# Notes on Designing an Antibody Fv against a Helical Face of bS6

The target is the small ribosomal subunit protein bS6 from Candidatus Roizmanbacteria, and the binder is an antibody Fv with a heavy and a light chain. The structures and the binding outcomes below are all computed, not measured, so whether any of these designs really binds is unknown.

Target bS6: MNNYEITFLLEDSKHTETIKKVIVELAGKVIEEKHWGKQSLVYPINKILVADYFTWKIQLAKDKLSGLKKTLNFDNHIIRFLLLKKEES

Starting Fv, heavy chain then light chain: VH: QVQLKESGPGLVAPSQSLSITCTVSGLSLSSYDMNWVRQPPGKGLEWLGMIDPLGKETYNSTLKSRLSISKDNSKSQIFLKMNSLQTIDDARYYCVRAGIVFYAMEYWGQGTLVTVSA VL: QAVVTQESALTTSPGETVTLTCRSSTGAITDDDLVNWVQEKPDHLFTGLIGAVDYRLPGVPARFSGSLIGDKAALTITGAQTEDEAIYFCALGYNRQWVFGGGTKLTVL

This is the structural model for those sequences.
């Protein structure tokens, strides 16, 4: 199990329920959730100017990371996401 | 014991609209993507569109102007409407539940045959 | 726009290993792509086999496996059985849409 940080932008904040189910289905765990609220985008993404920002800390096995990325890339509610490995300190 | 059952008109006159209902048991529509797929007689598969847990629809771009997908979570039903049918729309129409990850088309109904004829 | 190409037909024998392939007109299929494999048996009995490139779905026999071979997605049946005689479709996810291949008719003699 590795620690990751995922930041994602949503049009509808209710979609966090689906993202949690994806993580659980991959045998991962959401450790910490932070909701930054609605933020203006520097320039439009798919004609969207405002999005809800989230940053979560998650645990996920390394061999499940590709599966998470594939699922999120196809997700029609996610405007953008960034997934970073977190080092133990 | 997930079950998907399509119910449609069987025969549709040219230029008329098609309405098909998929009744689902053994799952919650608020948790899964639901897809519509068709197979013309003796031919391959064509994806028509989907509706997600929050009710957002995505359609095959070549058919989008003729399609409408909706659902009623409380009745466990998903609906397909297609306008302006022609004989090229003859097919068996399937309701398909996608998996939570990868959107794999895991469970298929038996399909309902639709024939466009005068 | 993508055209997904599969072998039209393949023949194998019980106990043999057979590989079906799936090719995209838009470029190489990679580990970042969504690939779905589906089995059709008579009468119109469809069952999902593989999600993503290589994820075997629950309840699918271990003889079915998915992989990448060169630029193509592949479905391999290791030790084919007579009940594996079916039509096999792959589907690729593009721009949040699915495009099916034409299907491969597998005969097991």
């Amino acid at each position: 199990m590795n620690n990751y940080e995922i930041t994602f932008l949503l049009e509808d904040s209710k979609h966090t329920e689906t993202i949690k189910k994806v993580i659980v289905e991959l045998a991962g765990k959401v450790i910490e959730e932070k909701h930054w609220g609605k933020q203006s985008l520097v320039y439009p993404i798919n004609k969207i100017l405002v999005a809800d920002y989230f940053t979560w800390k998650i645990q996920l096995a390394k061999d499940k990371l590709s599966g998470l990325k594939k699922t999120l890339n196809f997700d029609n509610h996610i405007i953008r996401f960034l997934l970073l490995k977190k080092e133990e300190s | 014991q997930v079950q998907l059952k399509e119910s449609g008109p069987g025969l549709v006159a040219p230029s008329q609209s098609l309405s098909i209902t998929c009744t689902v048991s053994g799952l919650s529509l608020s948790s899964y993507d639901m897809n519509w797929v068709r197979q013309p007689p003796g031919k391959g598969l064509e994806w028509l569109g989907m509706i997600d847990p929050l009710g957002k629809e995505t359609y095959n771009s070549t058919l989008k102007s003729r399609l409408s997908i909706s659902k009623d979570n409380s009745k466990s039903q998903i609906f397909l409407k297609m306008n302006s049918l022609q004989t090229i729309d003859d097919a068996r129409y399937y309701c398909v539940r996608a998996g939570i990850v990868f959107y794999a088309m895991e469970y298929w109904g038996q399909g309902t045959l639709v024939t466009v004829s005068a | 726009q993508a055209v997904v190409t599969q072998e039209s037909a393949l023949t194998t024998s019980p106990g043999e290993t057979v590989t079906l392939t799936c090719r995209s007109s838009t470029g190489a299929i990679t580990d970042d792509d969504l690939v779905n494999w589906v089995q059709e048996k008579p009468d119109h009995l469809f069952t999902g086999l593989i999600g993503a490139v290589d994820y075997r779905l629950p309840g699918v026999p271990a003889r079915f496996s998915g992989s990448l071979i060169g630029d193509k997605a592949a479905l391999t049946i290791t030790g084919a059985q007579t009940e594996d005689e079916a039509i096999y479709f792959c589907a690729l996810g593009y721009n949040r849409q699915w495009v099916f291949g034409g299907g491969t008719k597998l005969t097991v003699l």

Residues are numbered sequentially along each chain, not by an antibody scheme.

The site poses a mixed chemical problem. Two target helices present nonpolar side chains (V22, L26, F74) beside charged ones (K21, E25, K70), and a neighboring loop adds polar N76 and H77. A binder must cover the greasy patches without stranding the charges. In the starting model, heavy CDR-H3 lay along the helices, heavy CDR-H2 reached the loop, and the light chain gathered around K70 and F74.

Each round tested one substitution or several together against the baseline, the best-ranked design up to that point.

## Round 1: heavy L54->E

Heavy L54, in CDR-H2, packed against target D12, K14, H15 and H77. The substitution exchanged a nonpolar side chain for an acidic one. The thing to know about L54->E is that it was predicted to weaken the interaction with the target, so L54 stayed in the baseline. E54 hydrogen-bonded to H15 and T18 and still packed on H15 and H77, but contact with D12 and K14 was gone. Placing an acid near acidic D12 may have been part of the cost.

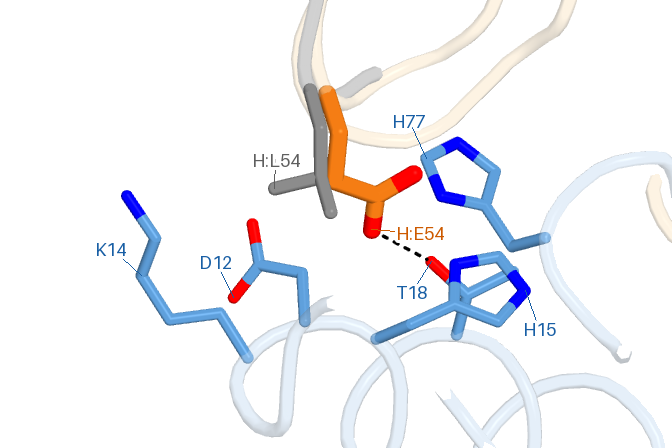
Heavy L54->E, with target residues D12, K14, H15, T18 and H77; the old side chain is gray, the new one orange and the target's residues blue. In every panel, a dashed line is a polar contact in that particular model; a bond that most other predictions lack is treated as absent in the text.

## Round 2: heavy I100->D

Heavy I100, in CDR-H3, packed on target K21 and V22. Aspartate is smaller and charged. As a substitution, I100->D underperformed the baseline in the predicted ranking, and the baseline was kept. The model did not settle on a reliable placement, so no new contacts can be read. A likely cost is the loss of a nonpolar partner for V22.

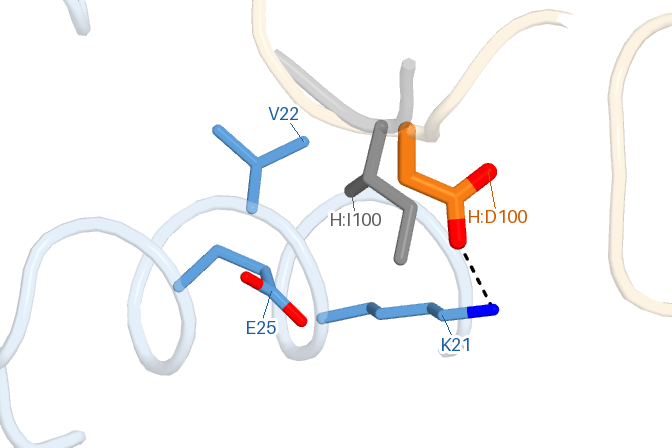
Heavy I100->D, with target residues K21, V22 and E25.

## Round 3: heavy D52->H/heavy K56->N/light W98->L

Two of these positions lie in CDR-H2. Heavy D52 hydrogen-bonded to and packed on H77; heavy K56 formed a salt bridge with E11, hydrogen-bonded to the backbone of N76, and packed on N76 and H77. Light W98, in CDR-L3, packed on F74. According to the structural model, the set greatly decreased predicted binding, and none of it was carried forward. The new contacts could not be resolved. K56->N removes the positive charge that faced E11, a plausible loss, but the three effects cannot be separated.

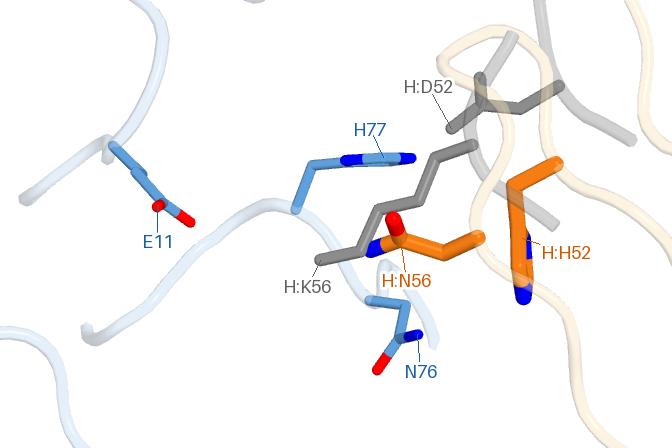
Heavy K56->N and heavy D52->H, with target residues E11, N76 and H77.

## Round 4: heavy S31->Q/heavy K56->R/light Q97->N

Heavy S31, in CDR-H1, hydrogen-bonded to K21. Heavy K56 held the E11, N76 and H77 contacts described above, and light Q97, in CDR-L3, only grazed F74. The variant's predicted affinity for the target dropped sharply, and the baseline stood. Arginine keeps lysine's positive charge, so lost charge at position 56 cannot be the explanation. With the modeled interface uncertain, the contacts do not supply another.

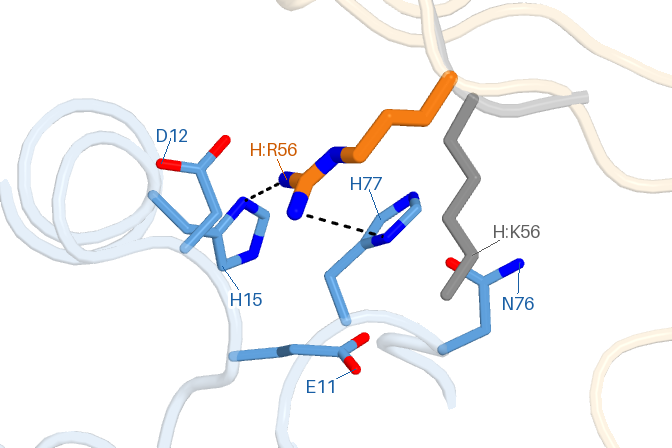
Heavy K56->R, with target residues E11, D12, H15, N76 and H77.

## Round 5: heavy S31->Y/light R96->V/light Q97->L

Heavy S31 again started with its K21 hydrogen bond, and light Q97 with its marginal contact to F74. Light R96, in CDR-L3, packed on F74 and N76 and hydrogen-bonded to N76 and to the backbone of D75. The predicted binding call for the set was weakened relative to the baseline, which did not change. Y31 packed on K21, V96 kept only a faint contact with N76, and L97 had no lasting one. Heavy K56 and T58 also lost hydrogen bonds at N76. Valine is short and nonpolar, so it probably could not replace what arginine did there.

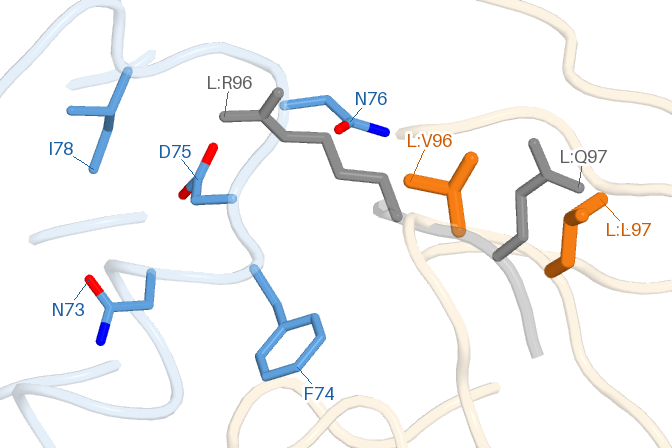
Light R96->V and light Q97->L, with target residues N73, F74, D75, N76 and I78.

## Round 6: heavy S30->W/heavy L54->D/light L34->I

Heavy S30, in CDR-H1, sat at the edge of K21. Heavy L54 packed on D12, K14, H15 and H77, while light L34, in CDR-L1, packed on K70 and F74. The predicted change in binding for this set was a large decrease, so all three original residues remained. No dependable contacts came out of the model. The set brought in a bulky ring, an acid and a reshaped nonpolar side chain at once, and nothing here shows which mattered most.

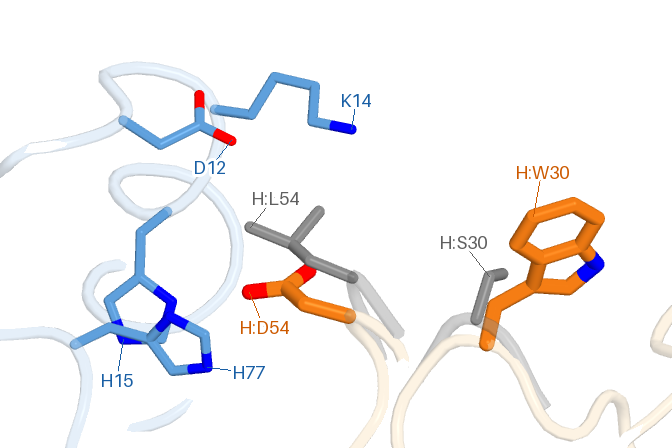
Heavy L54->D and heavy S30->W, with target residues D12, K14, H15 and H77.

## Round 7: light D32->E

Light D32, in CDR-L1, made only slight contact with K70. Glutamate keeps the negative charge and adds length. The thing to know about D32->E is that it was predicted to leave the interaction with the target about as it was; the baseline kept D32. E32 met K70 just as lightly, which is consistent with a conservative change at the rim of the interface.

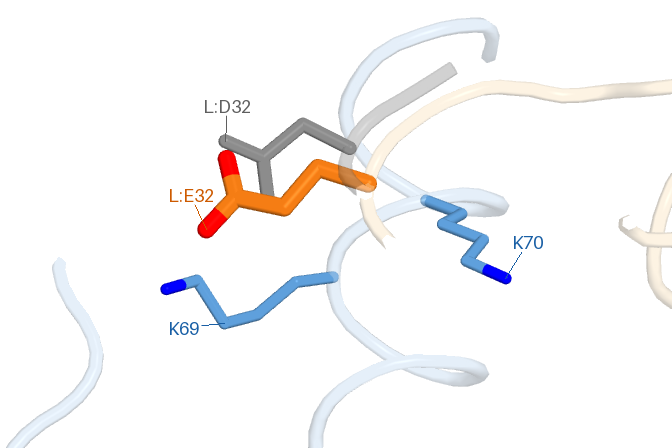
Light D32->E, with target residues K69 and K70.

## Round 8: heavy I100->Y

This round returned to heavy I100 and its packing on K21 and V22, now with a large aromatic side chain. As a substitution, I100->Y underperformed the baseline in the predicted ranking, and isoleucine stayed. Y100 still packed on both K21 and V22, but light L34 lost its packing on K70. Tyrosine's extra bulk may have disturbed the fit nearby.

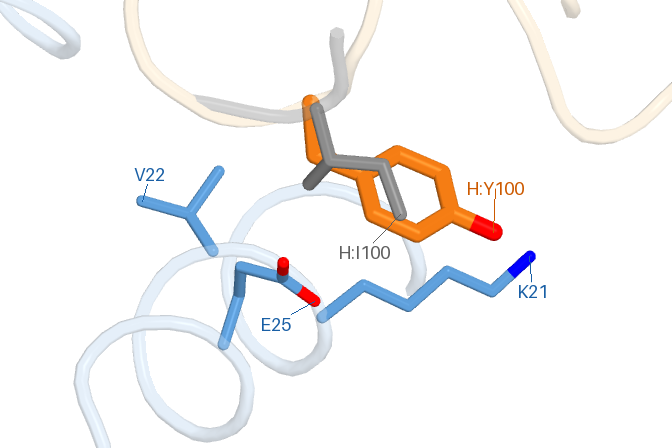
Heavy I100->Y, with target residues K21, V22 and E25.

## Round 9: heavy S31->L/heavy I100->L/light D31->Q

Heavy S31 hydrogen-bonded to K21, and heavy I100 packed on K21 and V22. Light D31, in CDR-L1, hydrogen-bonded to S66, formed a salt bridge with K70, and hydrogen-bonded to K70 through its backbone. According to the structural model, the set decreased predicted binding, and it was set aside. The new contacts were too uncertain to interpret. Glutamine is neutral, so the lost charge pairing with K70 is a reasonable suspect, though not an isolated one.

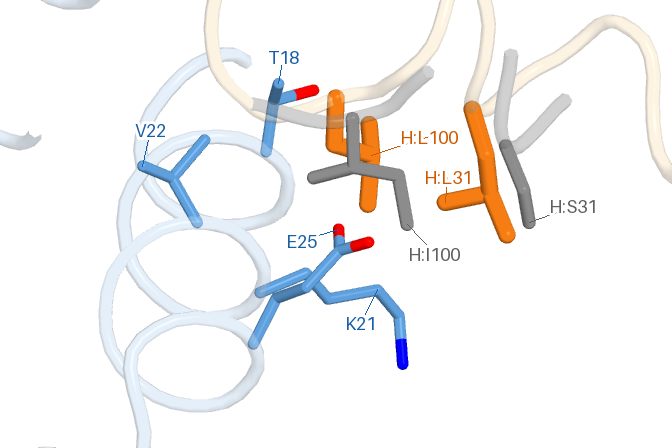
Heavy I100->L and heavy S31->L, with target residues T18, K21, V22 and E25.

## Round 10: heavy Y103->T

Heavy Y103, in CDR-H3, packed on T71 and F74, and its side chain hydrogen-bonded to the backbone of T71. The Y103->T variant's predicted affinity for the target decreased, so Y103 was retained. T103 still packed on F74 but lost both interactions with T71. Threonine is much smaller and has no aromatic ring, which probably accounts for the thinner contact.

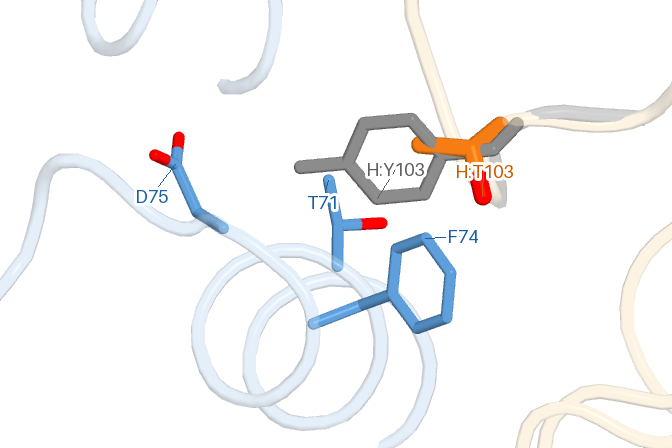
Heavy Y103->T, with target residues T71, F74 and D75.

## Round 11: heavy F102->S/light D31->N/light L34->I

Heavy F102, in CDR-H3, packed on G67 and hydrogen-bonded to T71 through its backbone. Light D31 had its S66 and K70 contacts, and light L34 packed on K70 and F74. The predicted binding call was weakened relative to the baseline, which stayed in place. S102 kept the backbone hydrogen bond but not the packing, N31 kept only its backbone hydrogen bond to K70, and I34 held the same partners as leucine. The likely losses are therefore the phenylalanine's nonpolar surface and the aspartate's charge, in unknown proportion.

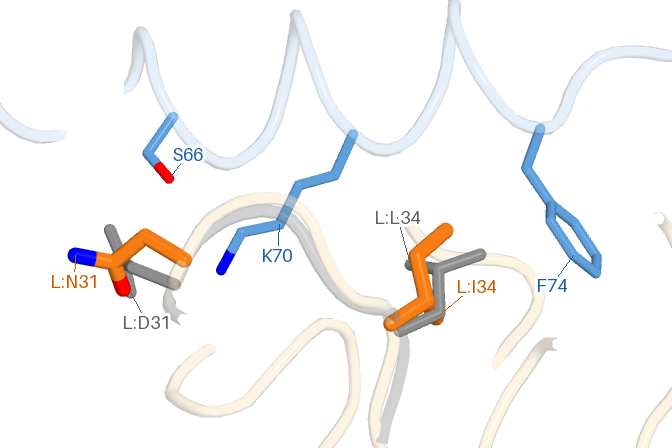
Light D31->N and light L34->I, with target residues S66, K70 and F74.

## Round 12: heavy Y103->A/light L34->I/light W98->G

All three residues touched F74; heavy Y103 also engaged T71, and light L34 also packed on K70. The predicted change in binding was a large decrease, and the baseline was unchanged. The model gave no trustworthy new interface. Two aromatic side chains were cut to almost nothing, so lost coverage of F74 is the probable reason, with the shares undetermined.

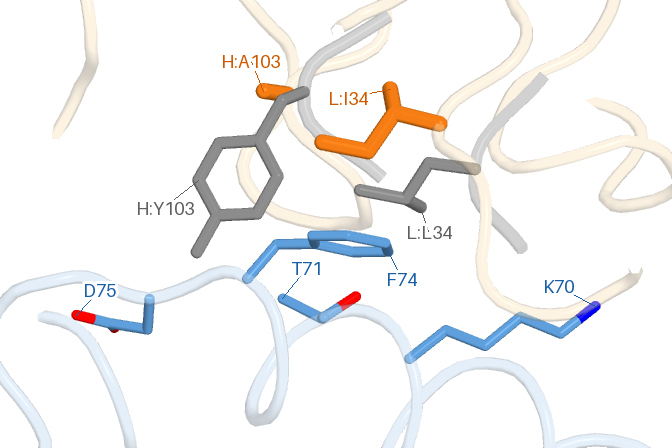
Heavy Y103->A and light L34->I, with target residues K70, T71, F74 and D75.

## Round 13: light Q97->L

Light Q97 was tested by itself, starting from its marginal contact with F74. The thing to know about Q97->L is that it was predicted to strengthen the interaction with the target, and L97 entered the baseline. L97 itself had no lasting target contact. Elsewhere, heavy S31 gained packing on K21, heavy F102 gained packing on K70, and light D33 gained a backbone hydrogen bond to K70, while heavy L54, heavy T58 and light R96 each lost a contact. The benefit therefore looks indirect, and the contacts do not fully explain it. Since this change was also part of round 5, the deficit there more likely came from S31->Y, R96->V or both.

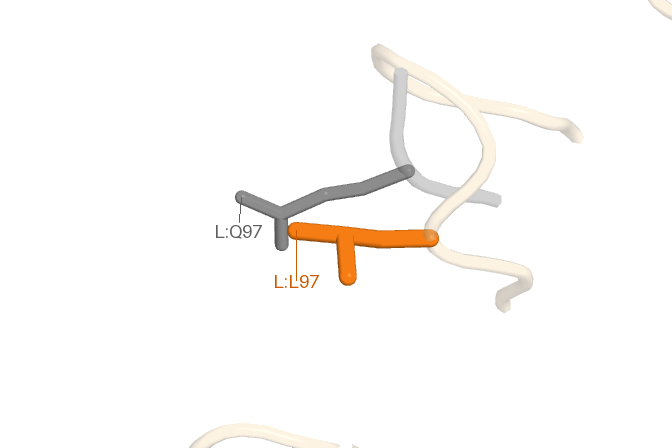
Light Q97->L, with no target residue close enough to be drawn.

## Round 14: heavy K56->Y/heavy I100->M/light D33->W

In the updated baseline, heavy K56 hydrogen-bonded to the backbone of N76 and packed on N76 and H77, heavy I100 packed on K21 and V22, and light D33, in CDR-L1, made its backbone hydrogen bond to K70. As a substitution set, these changes underperformed the baseline in the predicted ranking and were not kept. Y56 hydrogen-bonded to D12 and packed on H77 but left N76, M100 kept K21 but not V22, and W33 had no steady contact. Reduced nonpolar contact with V22, which heavy V101 also lost, may have contributed.

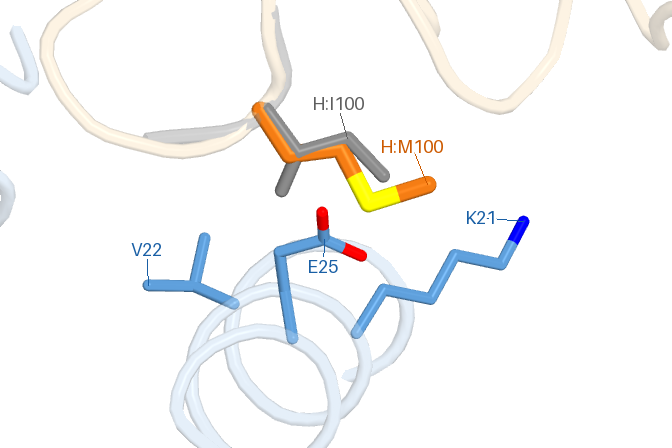
Heavy I100->M, with target residues K21, V22 and E25.

## Round 15: heavy S31->G/heavy L54->F/heavy T58->I

Heavy S31 hydrogen-bonded to and packed on K21, heavy L54 packed on D12, H15 and H77, and heavy T58, in CDR-H2, was just within reach of N76. According to the structural model, the set greatly decreased predicted binding, and the baseline held. No new contacts could be assigned with confidence. Glycine has no side chain to offer K21, one likely loss among three changes.

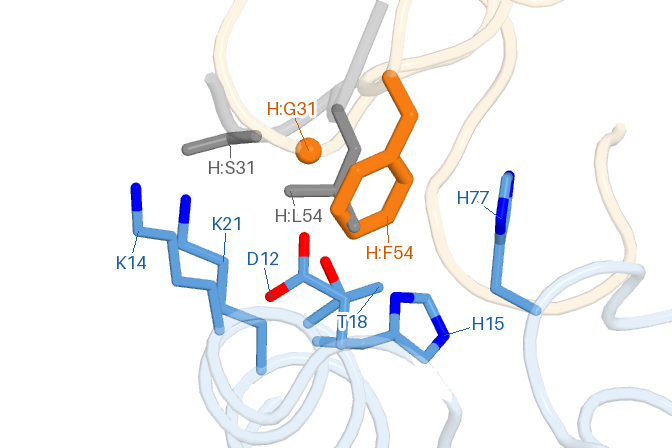
Heavy L54->F and heavy S31->G, with target residues D12, K14, H15, T18, K21 and H77.

## Round 16: heavy S30->T/heavy G99->T/light R96->K

Heavy S30 lay at the edge of K21, heavy G99, in CDR-H3, had no steady contact, and light R96 packed on F74 and N76. The variant's predicted affinity for the target increased, and all three changes joined the baseline. T30 made a backbone hydrogen bond to K21, T99 still touched nothing steadily, and K96 packed on the same two residues as arginine. Heavy L54 regained K14, while light D33 lost its hydrogen bond to K70. Lysine preserves arginine's positive charge, which may be why that contact survived; the gain itself cannot be assigned to one change.

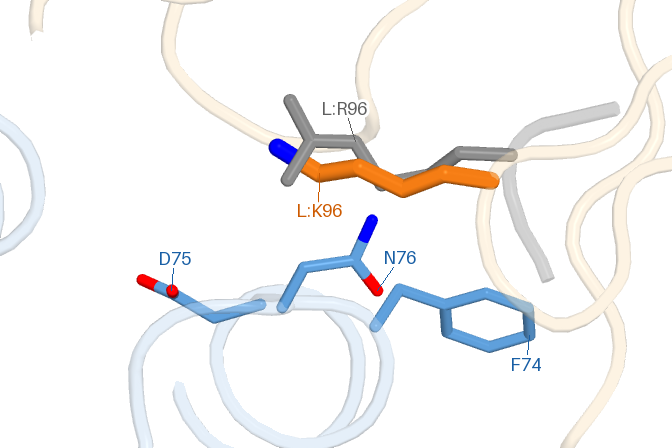
Light R96->K, with target residues F74, D75 and N76.

## Round 17: heavy S31->E/heavy V101->R/light L34->I

Heavy S31 hydrogen-bonded to and packed on K21. Heavy V101, in CDR-H3, packed on V22, E25 and L26, and light L34 packed on F74. The predicted binding call was far weaker than the baseline, and nothing was carried forward. The modeled contacts were not reliable enough to describe. A long, charged arginine is a poor match for nonpolar V22 and L26, so V101->R is a plausible contributor, though it was not tested alone.

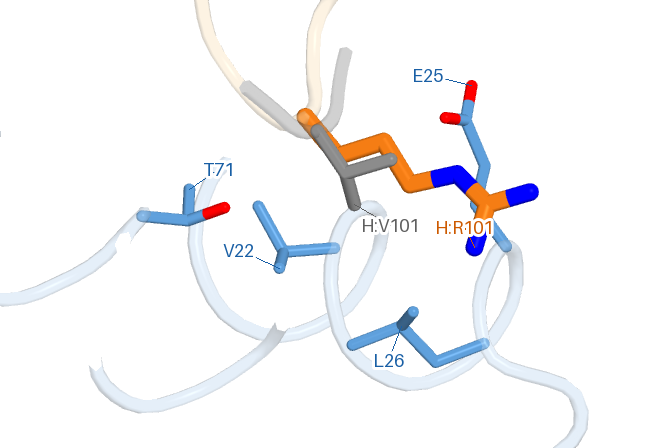
Heavy V101->R, with target residues V22, E25, L26 and T71.

## Round 18: heavy L54->E/heavy F102->G/light Y94->I

Heavy L54 packed on D12, K14, H15 and H77. Heavy F102 packed on G67 and K70 and kept its backbone hydrogen bond to T71, and light Y94, in CDR-L3, scarcely met F74. The predicted change in binding was an increase, and the set entered the baseline. E54 hydrogen-bonded to H15 and T18 and packed on H77; G102 kept the backbone hydrogen bond; I94 had no steady contact. Heavy V101 gained packing on G67, and light A52 gained a backbone hydrogen bond to K70. L54->E alone had ranked worse in round 1, so its value may depend on the surrounding sequence, including the changes made with it.

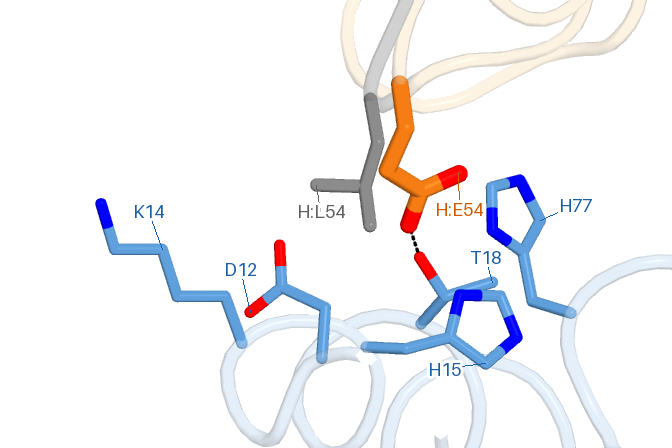
Heavy L54->E, with target residues D12, K14, H15, T18 and H77.

## The final design

The round 18 design was the overall best, predicted to bind far better than the start. It carries heavy S30->T/L54->E/G99->T/F102->G and light Y94->I/R96->K/Q97->L.

Final Fv, heavy chain then light chain: VH: QVQLKESGPGLVAPSQSLSITCTVSGLSLTSYDMNWVRQPPGKGLEWLGMIDPEGKETYNSTLKSRLSISKDNSKSQIFLKMNSLQTIDDARYYCVRATIVGYAMEYWGQGTLVTVSA VL: QAVVTQESALTTSPGETVTLTCRSSTGAITDDDLVNWVQEKPDHLFTGLIGAVDYRLPGVPARFSGSLIGDKAALTITGAQTEDEAIYFCALGINKLWVFGGGTKLTVL

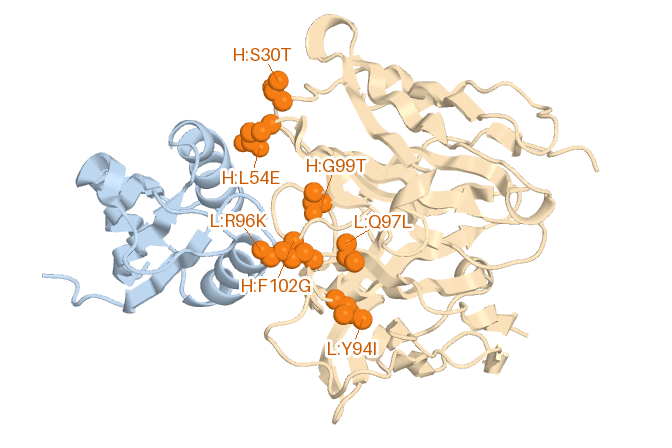
The whole final complex, with the target pale blue, the binder pale orange, and the side chains that differ from the start as orange spheres.

## What this target wants from a binder

The predictions favor a nonpolar core in heavy CDR-H3. Position 100 wants isoleucine: aspartate and tyrosine each ranked worse alone, and leucine and methionine did so within sets. V101 should probably stay nonpolar against L26, although arginine was tried only in company. Y103 should stay a large aromatic that reaches T71 and F74, since threonine alone was worse. Position 102 can apparently give up its side chain while its backbone holds T71, but the serine set fell and the glycine set rose, so context matters.

Around the core, polar contacts do the work. Heavy S31 serves K21, and every set that replaced it ranked worse. Heavy D52, K56 and T58 serve the N76 and H77 loop, and no set that altered them did better. Heavy position 54 is conditional: glutamate lost alone and gained in a later set.

On the light chain, the predictions favor keeping W98 and L34 against F74, and an acid at D31 near K70, though all three were tested only in sets. Position 96 seems to want a long, positively charged side chain, and leucine at 97 helped without touching the target.

What to avoid, then, is charge or excess bulk at heavy 100, shrinking the aromatic at heavy 103, and casual changes to the polar residues that face K21 and the loop.